Target, a DUF1842 domain-containing protein from Chromatiaceae: MKAMETEFYLVKLDFRPEIAGAGSMTLQLAVNPKRGTLNGRAEGLMRLGILQGSHFSANASGNLYKTGLKSMTRVVGMEGRATVSVPPPETGCYLTTFKASFAIDDDWNGVGSFAAGANIYDCHVTRAG

Starting minibinder: MNIVKLKNHEIEIYEQENKNPKPQYAATVIPIEGGEQSPAEFFDTEEELKEYIKEKEKEYGLQ

In silico complex, binder last:
Amino acid sequence: MKAMETEFYLVKLDFRPEIAGAGSMTLQLAVNPKRGTLNGRAEGLMRLGILQGSHFSANASGNLYKTGLKSMTRVVGMEGRATVSVPPPETGCYLTTFKASFAIDDDWNGVGSFAAGANIYDCHVTRAG
Amino acid sequence: MNIVKLKNHEIEIYEQENKNPKPQYAATVIPIEGGEQSPAEFFDTEEELKEYIKEKEKEYGLQ
């Protein structure tokens, strides 16, 4: 049985970009359904073309709103900060903005996007755990 | 589910529904009078969570 809306629970989501090979993200969430709030930790990869991509990690917080629809029953908007690793051969990292927004059904599956910096990745969203 | 009361803050404790996935726990610290909550911290074990709670009780004081 899935967690009730009145309990604090964890959800892990996979974001897979619609454009093949563009990267990926896993978003680990802590959800407070009474307040409609989320806190999350993201890890992912951003790629452009065939070059080695940039790994990032992020912390984010946001809100969960019920839509009243039967299919995509909730929408989420989240923002925070990402640490992005520069791609080889350089070393180091930089801090940038992190944003994620998504629409999901009762099983936490749907569509959305993420950005760690300037590029936005449109994704399919599925529950991973 | 679980709230730990501190002097001017609360800790919200989050649990994994399923037995096997990690992490199994998370926590946030929230000011009672309003304001920004801490980033969530995630833990694989109850022992790690208990140490976090103990640290926050020392940092923020008990109710």

All structures and binding effects described here were computed, and none was measured.

## Mutant 1: Ile13Glu

The binder mutation Ile13Glu was predicted to reduce binding. Position 13, in the second strand, only grazed target Phe8 with either side chain. Elsewhere, binder Tyr14 lost its packing against target Asn32, while binder Pro21 gained contact with target Gly129. Glutamate suits a strand less well than isoleucine and may have unsettled its neighbours. The starting design was kept.

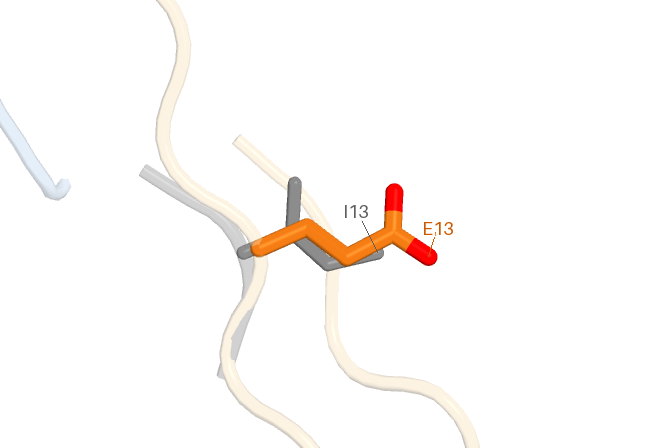
Ile13Glu, with the old side chain in gray and the new in orange; target residues, blue in these close-ups, are too distant to appear here. Here and below, any dashes link polar atoms that lie close in one sampled model; the text counts only contacts that most of the models share.

## Mutant 2: Ile30Leu

Engineered into the starting design, Ile30Leu tightened predicted binding. This residue in the binder's third strand made only glancing contact with target Arg35 before and after, so the contacts did not explain the benefit of moving the side chain's branch point. The mutant became the best design so far.

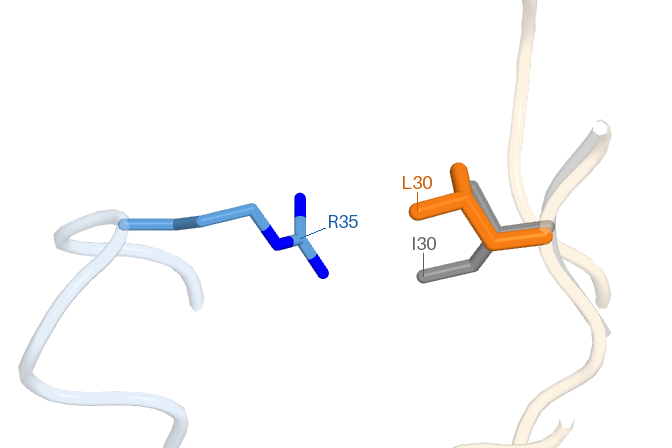
Ile30Leu beside target Arg35.

## Mutant 3: Asn2Met

After Asn2Met, the binder showed a loss in computed affinity relative to the best design so far. Asn2, in the binder's N-terminal loop, had rested against target Phe8, which methionine hardly reached. Binder Tyr14 also lost contact with target Tyr9, and new packing between binder Phe42 and target Gly40 apparently did not compensate. Asn2 stayed.

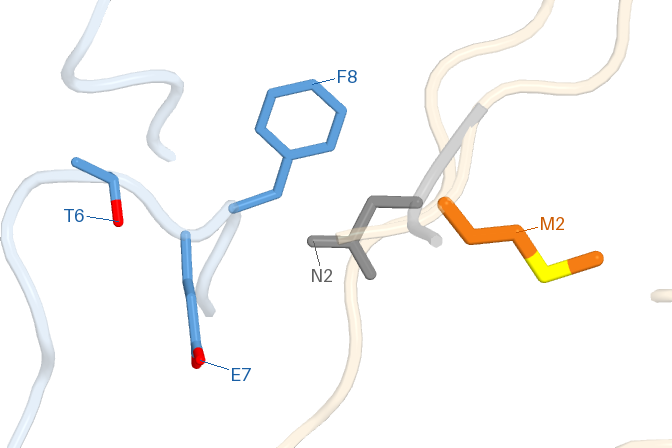
Asn2Met with target Thr6, Glu7 and Phe8.

## Mutant 4: Glu12Lys

For Glu12Lys, the prediction was greatly reduced binding. From the binder's second strand, Glu12 had packed against target Phe8, hydrogen-bonded to target Asn32 and formed a salt bridge with target Arg35. With lysine, the binder could not be placed reliably on the target. Putting a positive charge beside the arginine probably turned attraction into repulsion, and the mutation was dropped.

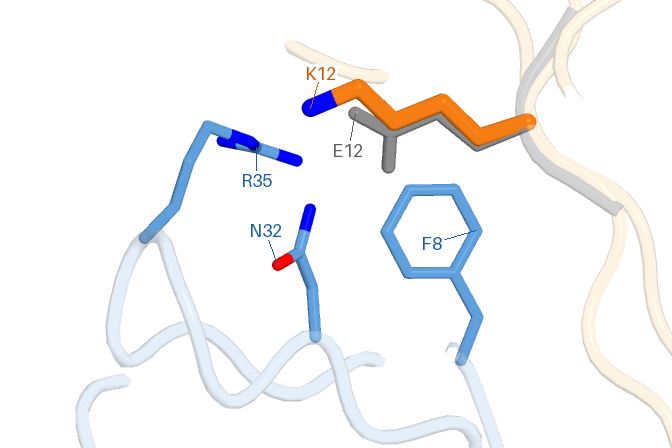
Glu12Lys laid onto the earlier design's pose, with target Phe8, Asn32 and Arg35.

## Mutant 5: Glu12Lys and Gln37Ser

Introduced together into the best design so far, Glu12Lys and Gln37Ser greatly loosened modelled binding. Gln37, in a binder loop, had hydrogen-bonded to target Arg35 and Asn39, a reach that serine might not match. Again no dependable arrangement of the complex emerged. Glu12Lys had done this alone, so the serine's effect remained unknown. Neither mutation was kept.

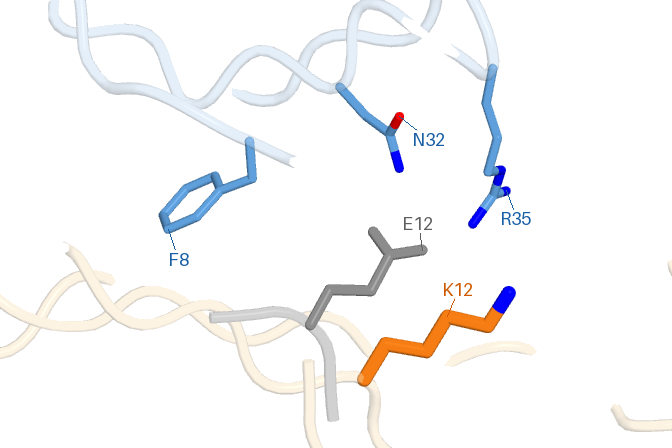
Glu12Lys in the double mutant, with target Phe8, Asn32 and Arg35.

## Mutant 6: Asn2Lys

After Asn2Lys, predicted affinity fell below that of the best design so far. Like methionine, lysine gave up most of this loop position's contact with target Phe8, although binder Met1 now lay against that ring and binder Phe42 against target Gly40. Losses with both a nonpolar and a charged long side chain suggested that the compact asparagine fitted better, and it was retained.

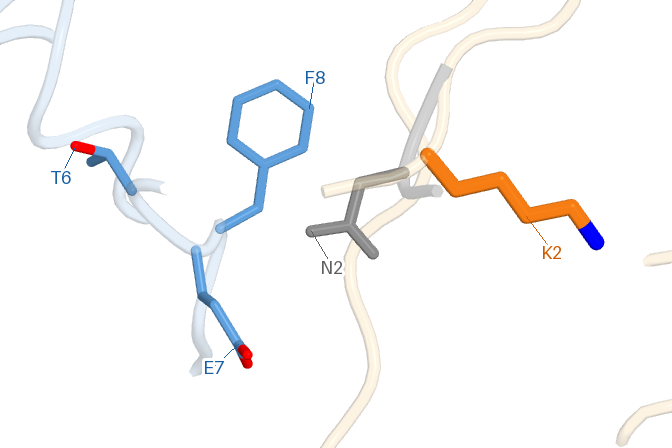
Asn2Lys with target Thr6, Glu7 and Phe8.

## Mutant 7: Tyr14Asp

Tyr14Asp was predicted to reduce binding sharply. The tyrosine had extended from the binder's second strand over a broad, largely nonpolar target patch made of Phe8, Tyr9, Leu10, Ala30, Val31 and Asn32. Aspartate left the binder without a credible placement, plausibly because it covered little of that surface and brought a charge that is costly to bury. It was discarded.

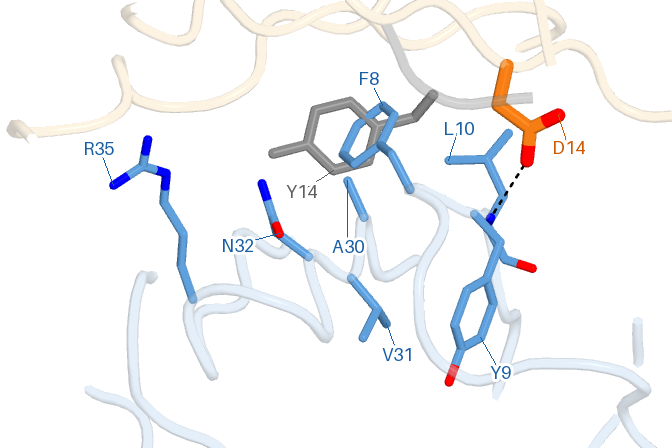
Tyr14Asp with target Phe8, Tyr9, Leu10, Ala30, Val31, Asn32 and Arg35.

## Mutant 8: Gln16Met and Gln24Ala

Built into the best design so far, Gln16Met and Gln24Ala made computed binding much looser. Binder loop position 16 still packed against target Leu10, and position 24, in the third strand, still only brushed it. The losses lay elsewhere: binder Lys22's backbone hydrogen bond to target Lys12, and binder Phe42's contact with target Ala30. This suggested a shift in how the binder sat, though neither mutation could be singled out. Both were dropped.

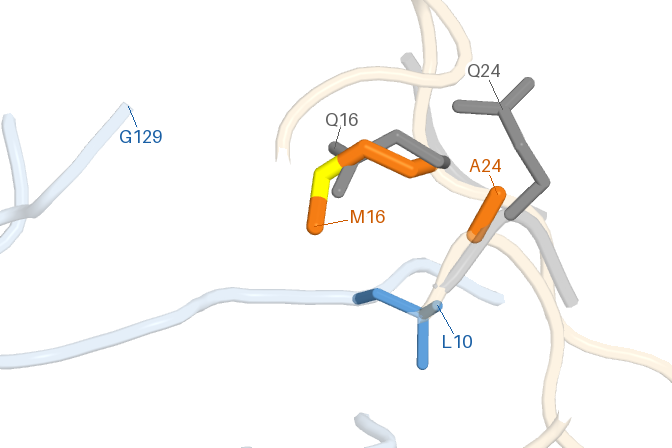
Gln16Met and Gln24Ala with target Leu10 and Gly129.

## Mutant 9: Glu15Lys and Lys22Pro

After Glu15Lys and Lys22Pro, the binder lost predicted affinity against the best design so far. Glu15 had joined the binder's second strand to target Phe8 and Leu10 through backbone-to-backbone hydrogen bonds, whereas Lys15 merely skimmed that stretch. In the following loop, Pro22 lost the backbone hydrogen bond to target Lys12. Proline restricts backbone shape and may have distorted the loop, but the two effects were not separated. Neither mutation was carried forward.

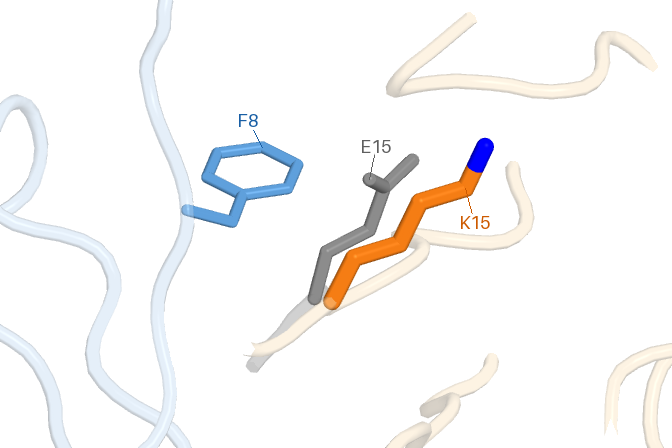
Glu15Lys beside target Phe8.

## Mutant 10: Tyr14Met

The prediction for Tyr14Met was a large reduction in binding. No trustworthy bound structure was obtained, even though methionine is hydrophobic. The target patch around Leu10 and Ala30 therefore seemed to need more than nonpolar character, perhaps the broad, rigid face of a ring. The binder kept Tyr14.

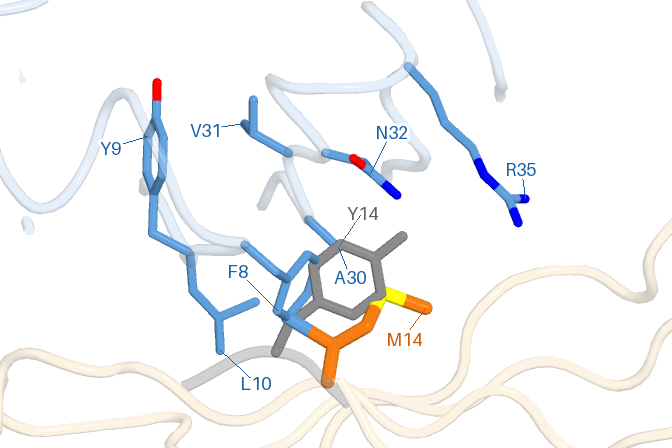
Tyr14Met with target Phe8, Tyr9, Leu10, Ala30, Val31, Asn32 and Arg35.

## Mutant 11: Gln16Asn

Placed in the best design so far, Gln16Asn roughly preserved predicted binding. The shorter amide maintained this binder loop's packing against target Leu10, and binder Met1 picked up contact with target Phe8. The position apparently tolerated the loss of a methylene group, but with no clear gain, Gln16 stayed.

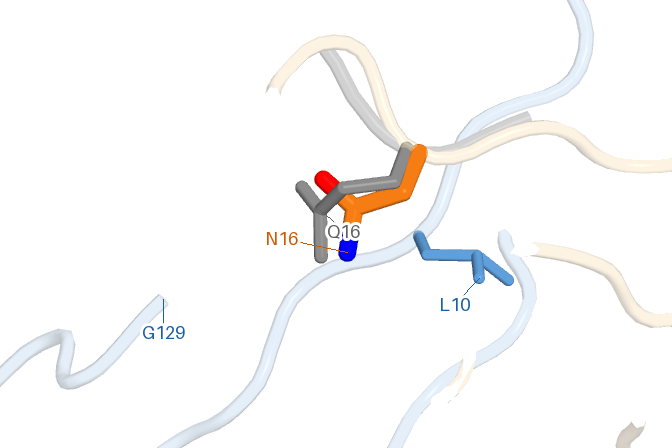
Gln16Asn with target Leu10 and Gly129.

## Mutant 12: Ala26Leu

After Ala26Leu, computed affinity dropped far below that of the best design so far. Ala26, in the binder's third strand, had lightly touched target Leu10 and Ala30, which binder Tyr14 also covered. The mutant had no convincing position on the target and was set aside. Leucine probably crowded the interface, since a light contact need not mean there is room to fill.

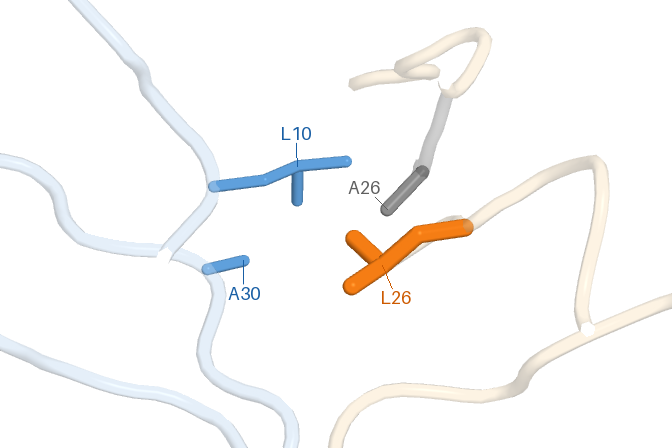
Ala26Leu with target Leu10 and Ala30.

## Mutant 13: Glu15Arg

Glu15Arg was predicted to enhance binding. The binder's backbone hydrogen bonds to target Phe8 and Leu10 were unchanged, so the contacts offered no direct explanation, though arginine may have suited the strand better. A positive charge was evidently acceptable here, making charge alone an unlikely cause of the loss with Glu15Lys and Lys22Pro. Arg15 joined Leu30 in the best design so far.

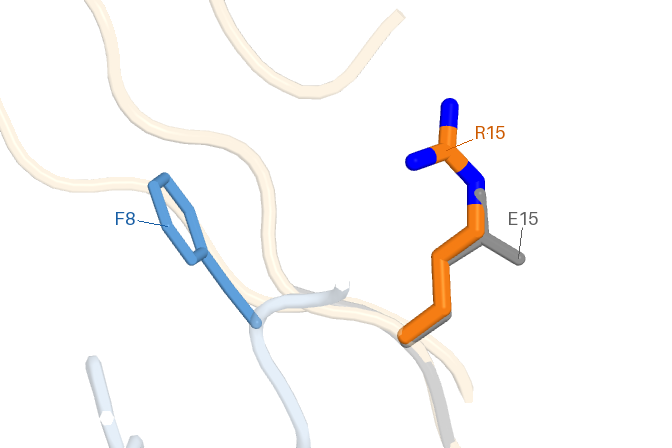
Glu15Arg beside target Phe8.

## Mutant 14: Tyr25Met

Engineered into that new design, Tyr25Met greatly loosened modelled binding. Both side chains at this third-strand position scarcely met target Leu10. Yet binder Arg15 lost its backbone hydrogen bond with target Phe8, and binder Phe42 came away from target Leu29 and Ala30. The tyrosine may have supported the fold that held those binder residues in place, and it was kept.

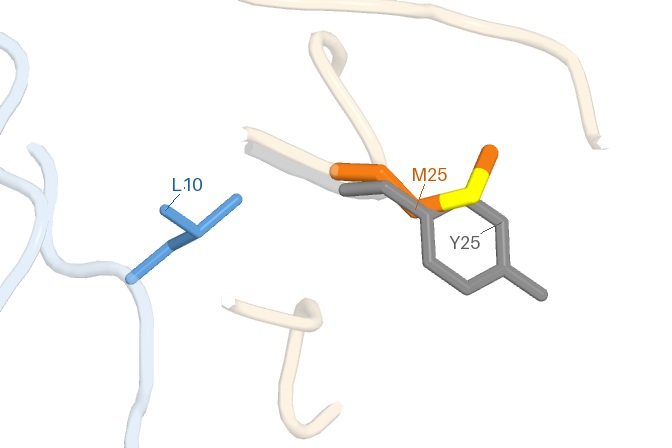
Tyr25Met near target Leu10.

## Mutant 15: Leu30Glu

After Leu30Glu, the binder showed a large loss in predicted affinity relative to the best design so far. Glutamate formed a salt bridge with target Arg35, which leucine had only grazed, but binder Gln37 lost its hydrogen bond to the same arginine. The new pair may have been too weak to repay both the displaced bond and the cost of stripping water from a carboxylate. Leu30 remained.

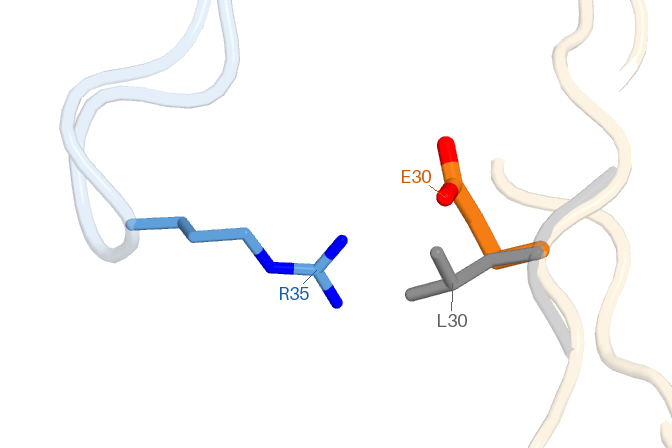
Leu30Glu beside target Arg35.

## Mutant 16: Tyr14Ile

For Tyr14Ile, the computed result was far weaker binding. As with aspartate and methionine, no reliable complex was found once the ring spanning target Phe8, Leu10 and their neighbours was gone. Isoleucine is hydrophobic and favors strands, so the result pointed toward a need for a flat aromatic shape. The mutation was not kept.

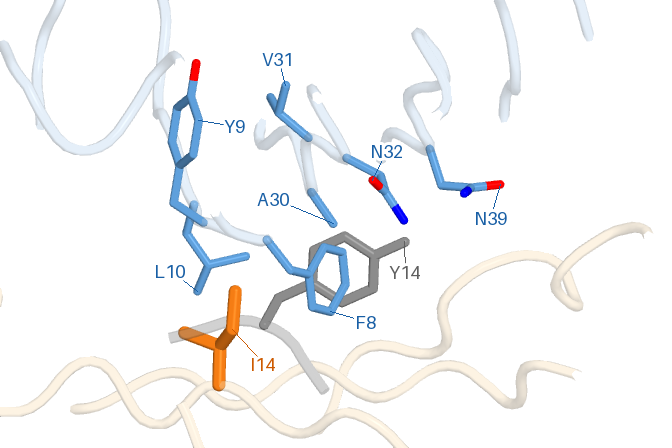
Tyr14Ile with target Phe8, Tyr9, Leu10, Ala30, Val31, Asn32 and Asn39.

## Mutant 17: Ile13Phe

Introduced into the best design so far, Ile13Phe severely loosened predicted binding. Position 13 still only brushed target Phe8, but binder Tyr14 lost contact with target Asn32, and binder Arg15 and Lys22 lost backbone hydrogen bonds to target Phe8 and Lys12, respectively. Binder Ala40 and Phe42 gained packing against target Asn39 and Gly40. Together with Ile13Glu, this suggested that isoleucine helped position the second strand, and it was retained.

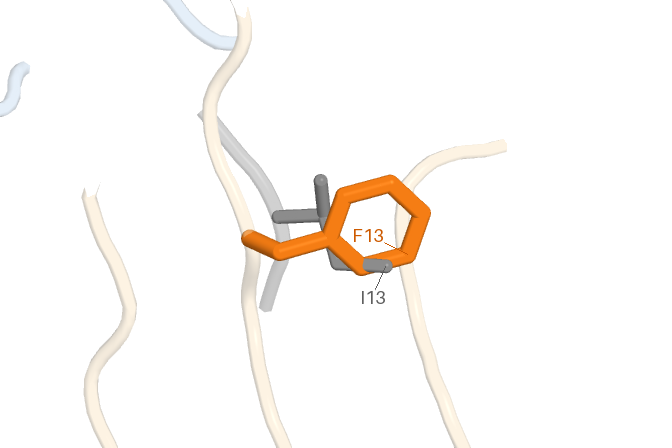
Ile13Phe, with no target residue near enough to be drawn.

## Mutant 18: Tyr14Phe and Pro21Val

After Tyr14Phe and Pro21Val, the binder gained predicted affinity over the best design so far. Phe14 lost contact with target Tyr9 but still covered target Phe8, Leu10, Ala30, Val31 and Asn32, so the hydroxyl appeared dispensable. Val21 packed against target Gly129 from a binder loop position where proline had made no lasting contact. Neither mutation was tested alone, so the credit belonged to the pair, and both were kept.

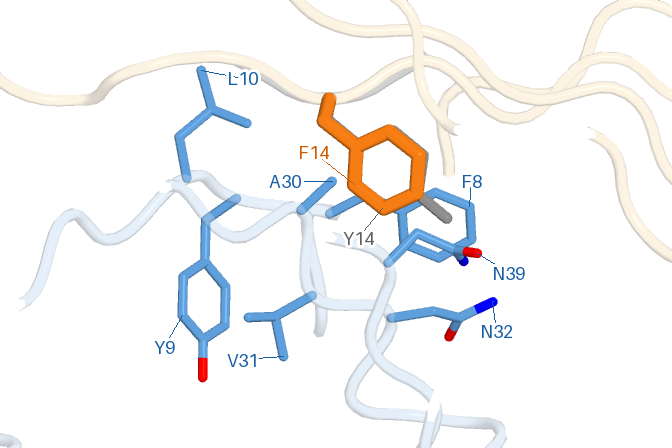
Tyr14Phe with target Phe8, Tyr9, Leu10, Ala30, Val31, Asn32 and Asn39.

## What the predictions favored

The best design overall carried Tyr14Phe, Glu15Arg, Pro21Val and Ile30Leu. It was predicted to bind far better than the starting design, and its interface was modelled with confidence.

Final sequence: MNIVKLKNHEIEIFRQENKNVKPQYAATVLPIEGGEQSPAEFFDTEEELKEYIKEKEKEYGLQ

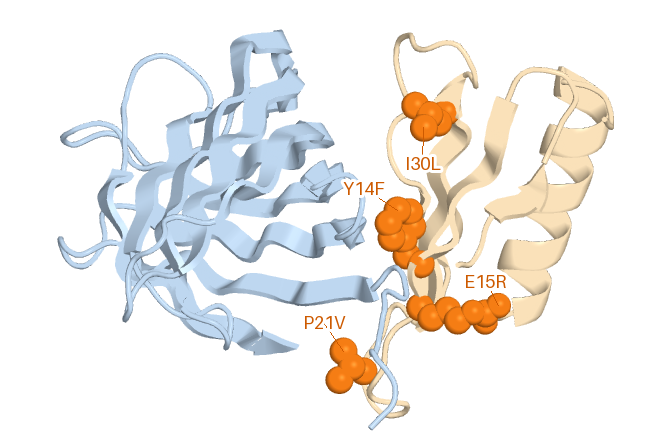
The whole final complex, with the target in pale blue, the binder in pale orange and side chains that differ from the start as orange spheres.

The predictions favored an interface built on the binder's second strand. Position 14 needed an aromatic ring over the target patch around Phe8, Leu10 and Ala30, and position 12 was best served by glutamate facing target Asn32 and Arg35. Position 15 paired with the target backbone and did best as arginine. Around this strand, binder Phe42 packed against target Gln28, Leu29 and Arg41, binder Gln37 hydrogen-bonded to target Arg35 and Asn39, and binder Lys22 made a backbone hydrogen bond to target Lys12.

At supporting binder positions, the predictions preferred asparagine at 2, isoleucine at 13, an amide at 16, tyrosine at 25, a small side chain at 26 and leucine at 30, with valine at 21 favored in company with Phe14. They argued against a positive charge at 12, a nonaromatic residue at 14, added bulk at 13 or 26, and glutamate at 13 or 30, even where it offered a new salt bridge.